# Fitting a nanobody to a HicA family toxin

A binder at this site has to cover a partly hydrophobic helix while accommodating the acidic and basic side chains on and around it. Burying nonpolar surface is generally favourable, but polar groups that lose their water need new partners. The target is a type II toxin-antitoxin system HicA family toxin from Alphaproteobacteria, and the binder is a 121-residue nanobody.

Target sequence: MSHHNKKVLEAIFAHPLGSNIDFKDVEHALASYGVAVEEKAANKVSLSKDGRSVIVHRPHQHTLPKDEVATIRGFLIDCGITPEKAA

Starting nanobody: QVQLVESGGGLVQAGGSLRLSCAASGFTEKIYLMHWYRQAPGKEREWVAAIIVSTGETHYADSVKGRFTISRDNAKNTVYLQMNSLKPEDTAVYYCNVEASAPGGPVKHYWGQGTQVTVSS

The predicted pose of the binder on its target:
Amino acid sequence: MSHHNKKVLEAIFAHPLGSNIDFKDVEHALASYGVAVEEKAANKVSLSKDGRSVIVHRPHQHTLPKDEVATIRGFLIDCGITPEKAA
Amino acid sequence: QVQLVESGGGLVQAGGSLRLSCAASGFTEKIYLMHWYRQAPGKEREWVAAIIVSTGETHYADSVKGRFTISRDNAKNTVYLQMNSLKPEDTAVYYCNVEASAPGGPVKHYWGQGTQVTVSS
């Protein structure tokens, strides 16, 4: 539950990024940290918090491409959500 | 024009120290992360260390923990790598890497040209 969501956040911030980060897990974890997750169009998902937003693509294969994870990481940094601060 | 310029490489005896610098200039995008990577001859490039610009949080590869320290000049977009207790296996070209994006946009990676570090036994 919260342990799983923290592990997902840690994976988003890991170096090197793994290729096994599941987008549904990311959606649930981000929601638990107060990020609004909204479908905007087919395969486009809006992540928003505190007047900030980014659009990412829902992957065909369930797992996120590394470039999308890096984009989500940048958004989370802007929102003040990092493994150190969320702990 | 975005530029990343590494400096501070050289030849050093095992057990010695070096300090690398990377000056980032020309960025109009927000810089989120600054990294050091390295590549030894015949090997894949490997991640070494990172610093989150806004928080100062640092992260290290296991192979360098306790020996290397990444830091940043708050007044400039300059990142440093203090390398202590150097070993021959640290011999590599060291690359600066920056993650940056426009607001709401995708994160991009920017690379420097690298600086050679050679550690003799």
């Amino acid at each position: 539950m919260s342990h799983h969501n923290k592990k997902v956040l840690e994976a988003i911030f890991a170096h090197p990024l793994g290729s096994n980060i599941d987008f549904k897990d990311v959606e649930h974890a981000l929601a638990s940290y107060g990020v609004a997750v909204e479908e905007k169009a087919a395969n486009k998902v809006s992540l928003s918090k505190d007047g900030r937003s980014v659009i990412v693509h829902r992957p065909h294969q369930h797992t996120l491409p590394k470039d999308e994870v890096a984009t989500i990481r940048g958004f989370l940094i802007d929102c003040g959500i990092t493994p150190e601060k969320a702990a | 024009q975005v530029q990343l310029v590494e400096s501070g490489g050289g030849l050093v005896q095992a057990g010695g120290s070096l300090r690398l610098s990377c000056a980032a200039s020309g960025f109009t995008e927000k810089i989120y992360l600054m990294h050091w990577y390295r590549q030894a001859p015949g090997k894949e490039r490997e991640w070494v260390a990172a610093i989150i610009v806004s928080t100062g949080e640092t992260h290290y590869a296991d192979s360098v923990k306790g020996r290397f320290t990444i830091s940043r000049d708050n007044a400039k977009n300059t990142v440093y790598l203090q390398m202590n207790s150097l070993k021959p296996e640290d011999t590599a070209v060291y690359y600066c890497n920056v993650e940056a994006s426009a607001p709401g946009g995708p994160v991009k990676h920017y690379w420097g040209q690298g600086t050679q570090v050679t550690v003799s036994s």

Numbering runs sequentially along each chain and follows no antibody scheme. All structures and binding effects here are computed, and would need experiments to confirm them. Each variant is compared with the working design, the best so far, which begins as the starting nanobody.

## CDR1 on the helix, CDR2 on the loops

Problem: Does changing the binder's Tyr32 to Glu make it stick better?

Solution: No, predicted binding is far worse. Tyr32, in CDR1, lies against the target's helical Gly74, Ile77 and Asp78 and hydrogen-bonds to Asp78. With Glu, no reliable binding arrangement emerges. Losing the ring while bringing a negative charge near Asp78 is the likely cause.

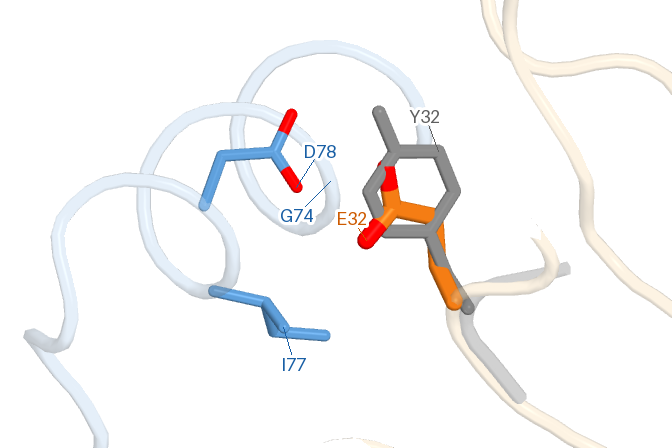
Tyr32 to Glu, with the old side chain gray, the new one orange, and target Gly74, Ile77 and Asp78 blue. Throughout, dashed lines are the polar contacts of just the one model drawn; the discussion ignores those that don't recur across predictions.

Problem: Would swapping the working design for the Glu57 to Asn variant improve it?

Solution: No, a large setback is predicted. Glu57, in CDR2, hydrogen-bonds to target Thr82 and rests against target Glu84 despite their shared charge. Asn removes that repulsion, yet the complex becomes uncertain, perhaps because the shorter amide cannot reproduce the bond to Thr82.

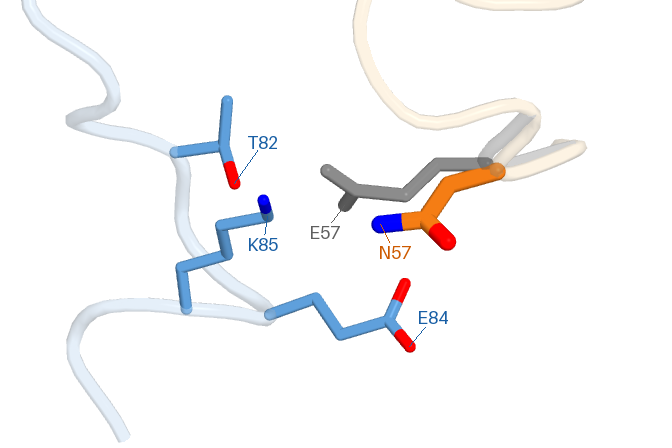
Glu57 to Asn, overlaid on the earlier pose, with target Thr82, Glu84 and Lys85.

Problem: Is the Ala50 to Pro variant expected to keep, gain or lose binding?

Solution: It is expected to keep it. Ala50, in CDR2, sits against target His15, which Pro only grazes. Meanwhile binder Ile52 gains contact with target Thr82, and binder Glu57 hydrogen-bonds to the backbone of target Glu84. These shifts may offset one another, and the working design retains Ala.

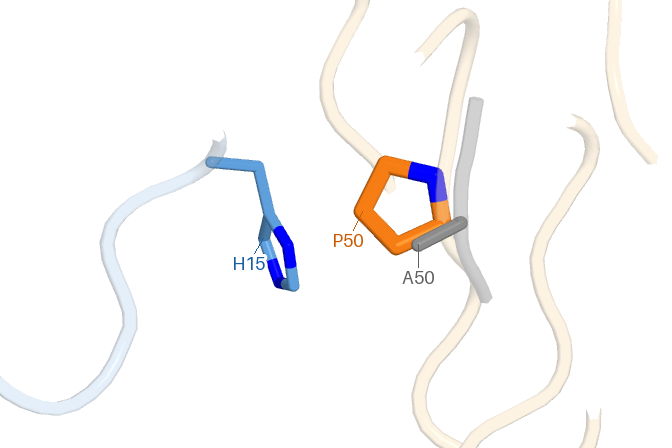
Ala50 to Pro beside target His15.

Problem: What verdict would you give changing the binder's Glu57 to Arg?

Solution: Unfavourable; computed binding falls sharply. A positive side chain looks like a natural partner for target Glu84, but the variant cannot be placed with confidence. As with Asn, giving up glutamate's fit and its bond to target Thr82 seems to outweigh any relief from repulsion.

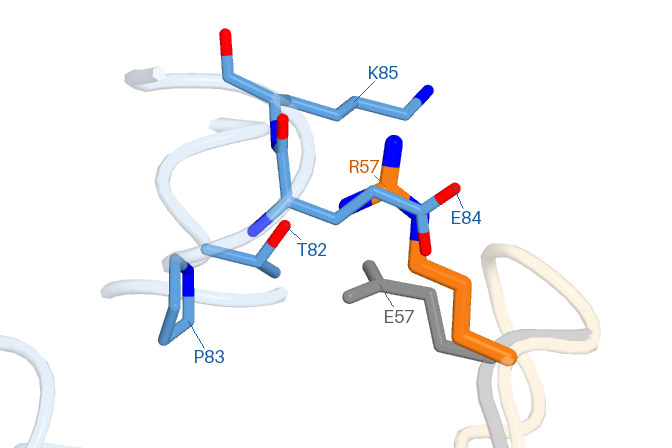
Glu57 to Arg, overlaid on the earlier pose, with target Thr82, Pro83, Glu84 and Lys85.

## CDR3 along the strand and helix

Problem: Does changing the binder's Gly104 to Tyr strengthen its hold?

Solution: No, predicted binding is worse. Gly104 brushes Ser53 and Val54 in a target strand, while Tyr brushes only Ser53. The ring finds no substantial packing and may disturb a loop shape that glycine allows.

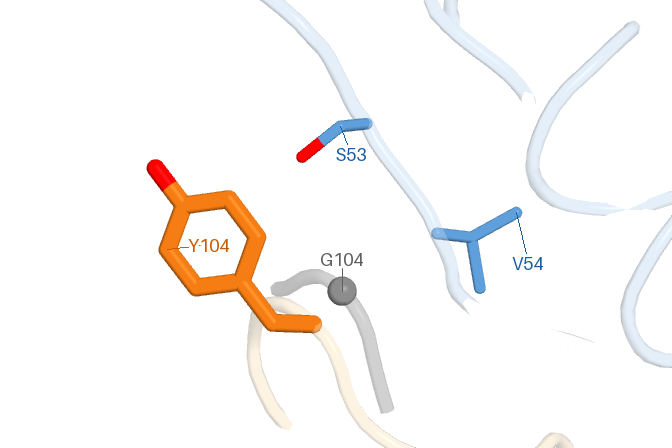
Gly104 to Tyr near target Ser53 and Val54.

Problem: Would the Glu99 to Gln variant improve on the working design?

Solution: No, it is a major predicted setback. Binder Glu99 forms a salt bridge with Arg73 on the target helix, and with Gln there is no dependable bound structure. Because Gln is nearly the same size and shape, the missing charge is the probable explanation.

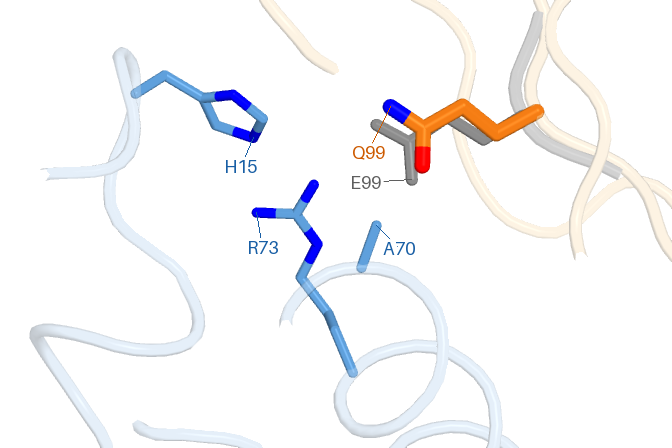
Glu99 to Gln, overlaid on the earlier pose, with target His15, Ala70 and Arg73.

Problem: Should the Glu99 to Tyr variant keep, gain or lose binding?

Solution: It is expected to lose a great deal. An aromatic ring can stack against arginine, but trading the salt bridge with target Arg73 for that possibility leaves the docking uncertain. This again suggests a need for negative charge, and Glu99 stays.

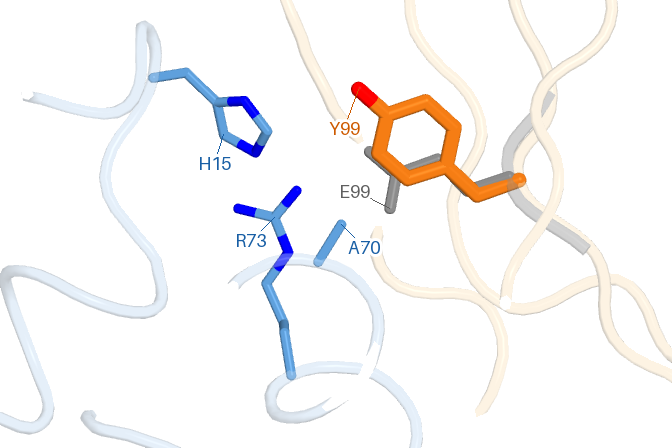
Glu99 to Tyr, overlaid on the earlier pose, with target His15, Ala70 and Arg73.

Problem: What is the verdict on changing the binder's Gly105 to Leu?

Solution: Neutral; modelled binding is flat. Gly105 skims target Val54 and Thr71, and Leu skims only Thr71. Binder Ile52 picks up target Thr82, while binder Leu33 loses its packing against target Arg73. The added bulk apparently buries little, and it is not carried forward.

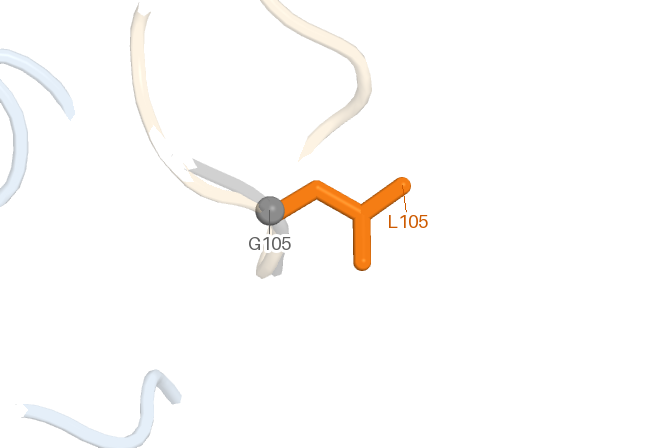
Gly105 to Leu, with no target residue close enough to draw.

## CDR2 around the end of the helix

Problem: Does changing the binder's Glu57 to Ser help it stick?

Solution: No, computed binding is much worse. Ser is probably too short to replace glutamate's contacts with target Thr82 and Glu84, and no convincing complex results. Small, amide and positive replacements all fare badly, suggesting that glutamate's particular reach and chemistry matter.

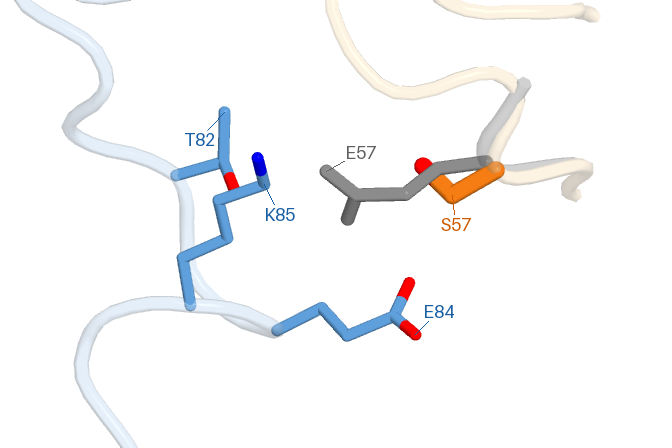
Glu57 to Ser, overlaid on the earlier pose, with target Thr82, Glu84 and Lys85.

Problem: Would swapping the working design for the Ser54 to Arg variant improve it?

Solution: Yes, an improvement is predicted. Ser54 makes only glancing contact with target Ile77. Arg lies against Ile77 and Gly80 and hydrogen-bonds to the backbone of target Asp78. Its long stem and hydrogen-donating tip seem to outweigh both the nearby positive charge of target Arg52 and the loss of binder Tyr32's hydrogen bond to Asp78. Arg54 joins the working design.

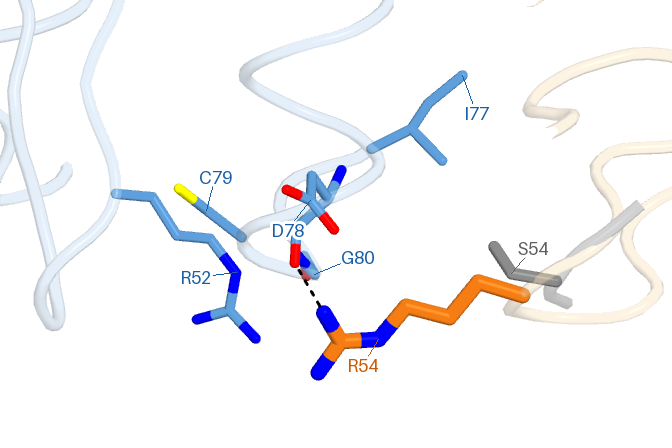
Ser54 to Arg among target Arg52, Ile77, Asp78, Cys79 and Gly80.

## The rim of the interface

Problem: Is the His109 to Gln variant expected to keep, gain or lose binding?

Solution: It is expected to keep it. His109, in CDR3, has no persistent contact with the target, and Gln only just reaches target Leu17 and Ala70. Such light contact appears to add little, so His remains.

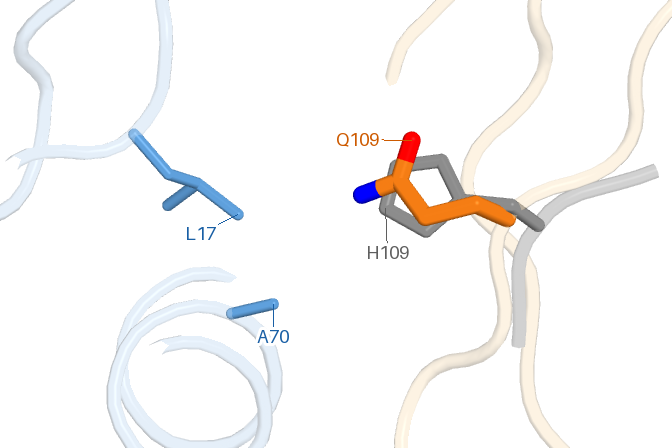
His109 to Gln near target Leu17 and Ala70.

Problem: What verdict would you give changing the binder's Arg54 to Ala?

Solution: Unfavourable; predicted binding goes down. Ala scarcely reaches target Ile77 and gives up both the Gly80 contact and the bond to the Asp78 backbone. Binder Tyr32 regains its hydrogen bond to Asp78, while binder Lys30 loses its packing there. With Ser and Ala both behind Arg, reach looks important, and Arg54 stays.

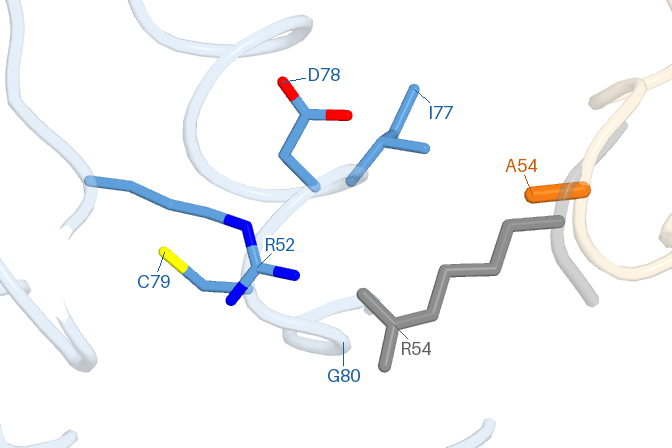
Arg54 to Ala among target Arg52, Ile77, Asp78, Cys79 and Gly80.

Problem: Does changing the binder's Thr55 to Asn make it stick better?

Solution: No, modelled binding stays roughly where it was. Thr55, in CDR2, leans on target Lys85. Asn instead hydrogen-bonds to target Thr82, which binder Ile52 now also contacts. This looks like an even trade, and Thr is retained.

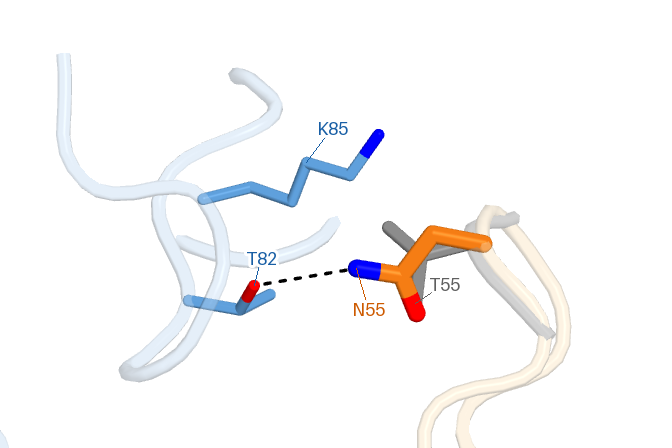
Thr55 to Asn beside target Thr82 and Lys85.

## The helix face and neighbouring strand

Problem: Would the Val107 to Ile variant improve on the working design?

Solution: No, it is a predicted setback. At this CDR3 position, both residues nestle against target Ala70 and Thr71 and make a backbone hydrogen bond to Thr71. Elsewhere, binder Lys30 and Leu33 lose packing against target Asp78 and Arg73 respectively, although binder Tyr32 regains its bond to Asp78. The extra carbon may nudge the nanobody out of its fit.

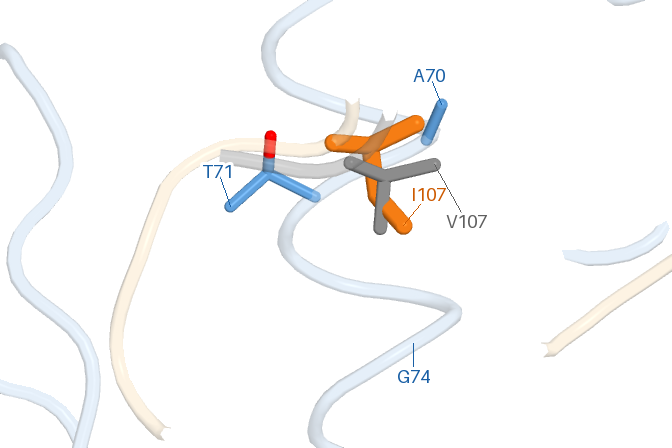
Val107 to Ile beside target Ala70, Thr71 and Gly74.

Problem: Should the Tyr32 to His variant keep, gain or lose binding?

Solution: It is expected to gain. In the working design, Tyr32 covers target Gly74, Ile77 and Asp78 but lacks its original hydrogen bond. His packs against Gly74 alone and hydrogen-bonds to its backbone. Glycine leaves the helix backbone accessible, which may suit a compact polar ring without the negative charge that Glu brings. His32 joins Arg54 in the working design.

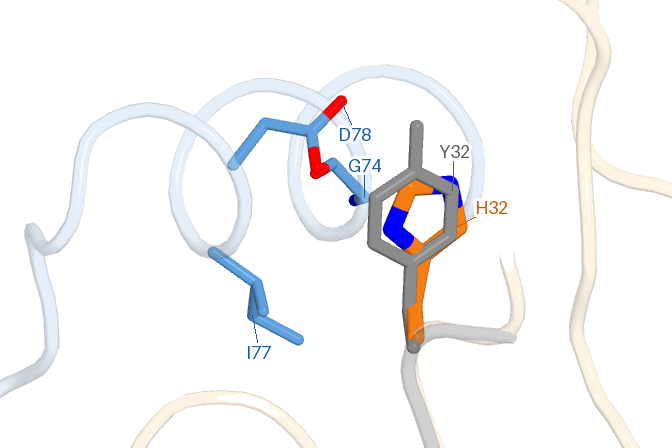
Tyr32 to His beside target Gly74, Ile77 and Asp78.

Problem: What is the verdict on changing the binder's Leu33 to Arg?

Solution: Unfavourable; computed binding drops steeply. Leu33, in CDR1, presses against target Arg73 and Ile77, whereas the Arg variant has no trustworthy placement. A longer, positive side chain probably spoils the nonpolar packing and repels Arg73.

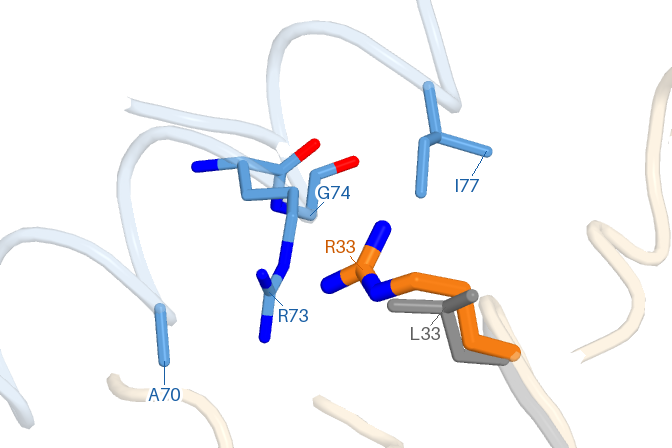
Leu33 to Arg among target Ala70, Arg73, Gly74 and Ile77.

Problem: Does changing the binder's Gly104 to Ile make it stick better?

Solution: No, predicted binding is far worse. Gly104 lightly touches target Ser53, Val54 and Ile55, and Ile holds no lasting contact. Those faint contacts hardly explain so large a loss. Since Tyr also does worse here, the loop may need glycine's small size or backbone freedom.

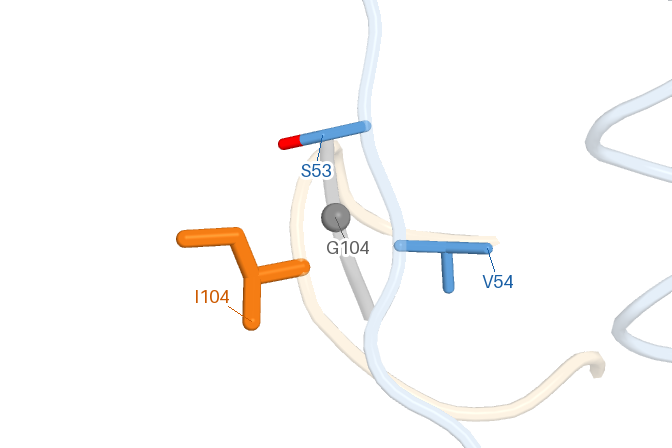
Gly104 to Ile near target Ser53 and Val54.

## The whole interface

The best design overall carries Ser54 to Arg and Tyr32 to His. It is predicted to bind far better than the starting nanobody, and its interface is modelled with confidence.

Final nanobody: QVQLVESGGGLVQAGGSLRLSCAASGFTEKIHLMHWYRQAPGKEREWVAAIIVRTGETHYADSVKGRFTISRDNAKNTVYLQMNSLKPEDTAVYYCNVEASAPGGPVKHYWGQGTQVTVSS

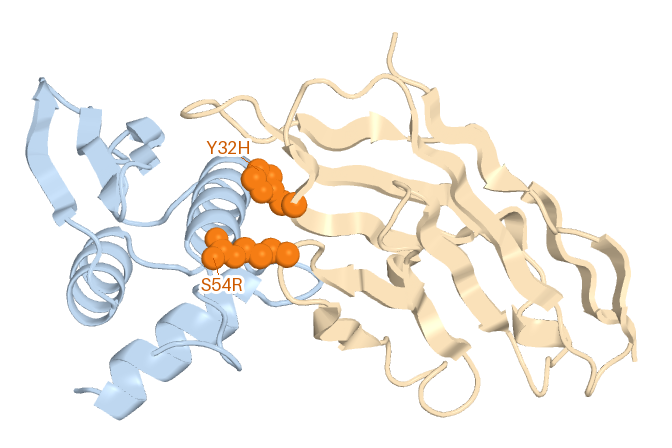
The final complex, with the target pale blue, the binder pale orange and the side chains that differ from the start as orange spheres.

The predictions favour a binder that combines close packing on the target helix with hydrogen bonds to its backbone. That means a compact polar ring, His, at binder position 32 for target Gly74, and a long hydrogen-bond donor, Arg, at 54 for target Ile77 and the Asp78 backbone. Nonpolar Leu at 33 and Val at 107 supply packing along the same helix. Glutamate is preferred both at 99, opposite target Arg73, and at 57, where it bonds to target Thr82 despite the nearby Glu84.

Binder Lys30 pairs with target Asp78, Trp47 rests on target His15, and Ile52 covers target Phe13 and Ile77, though no variant tests these three. Binder positions 50, 55, 105 and 109 each tolerate the one replacement tried, with no predicted gain. The predictions argue against replacing either glutamate, putting negative charge at 32 or positive charge at 33, shortening Arg54, and adding bulk at Gly104 or Val107.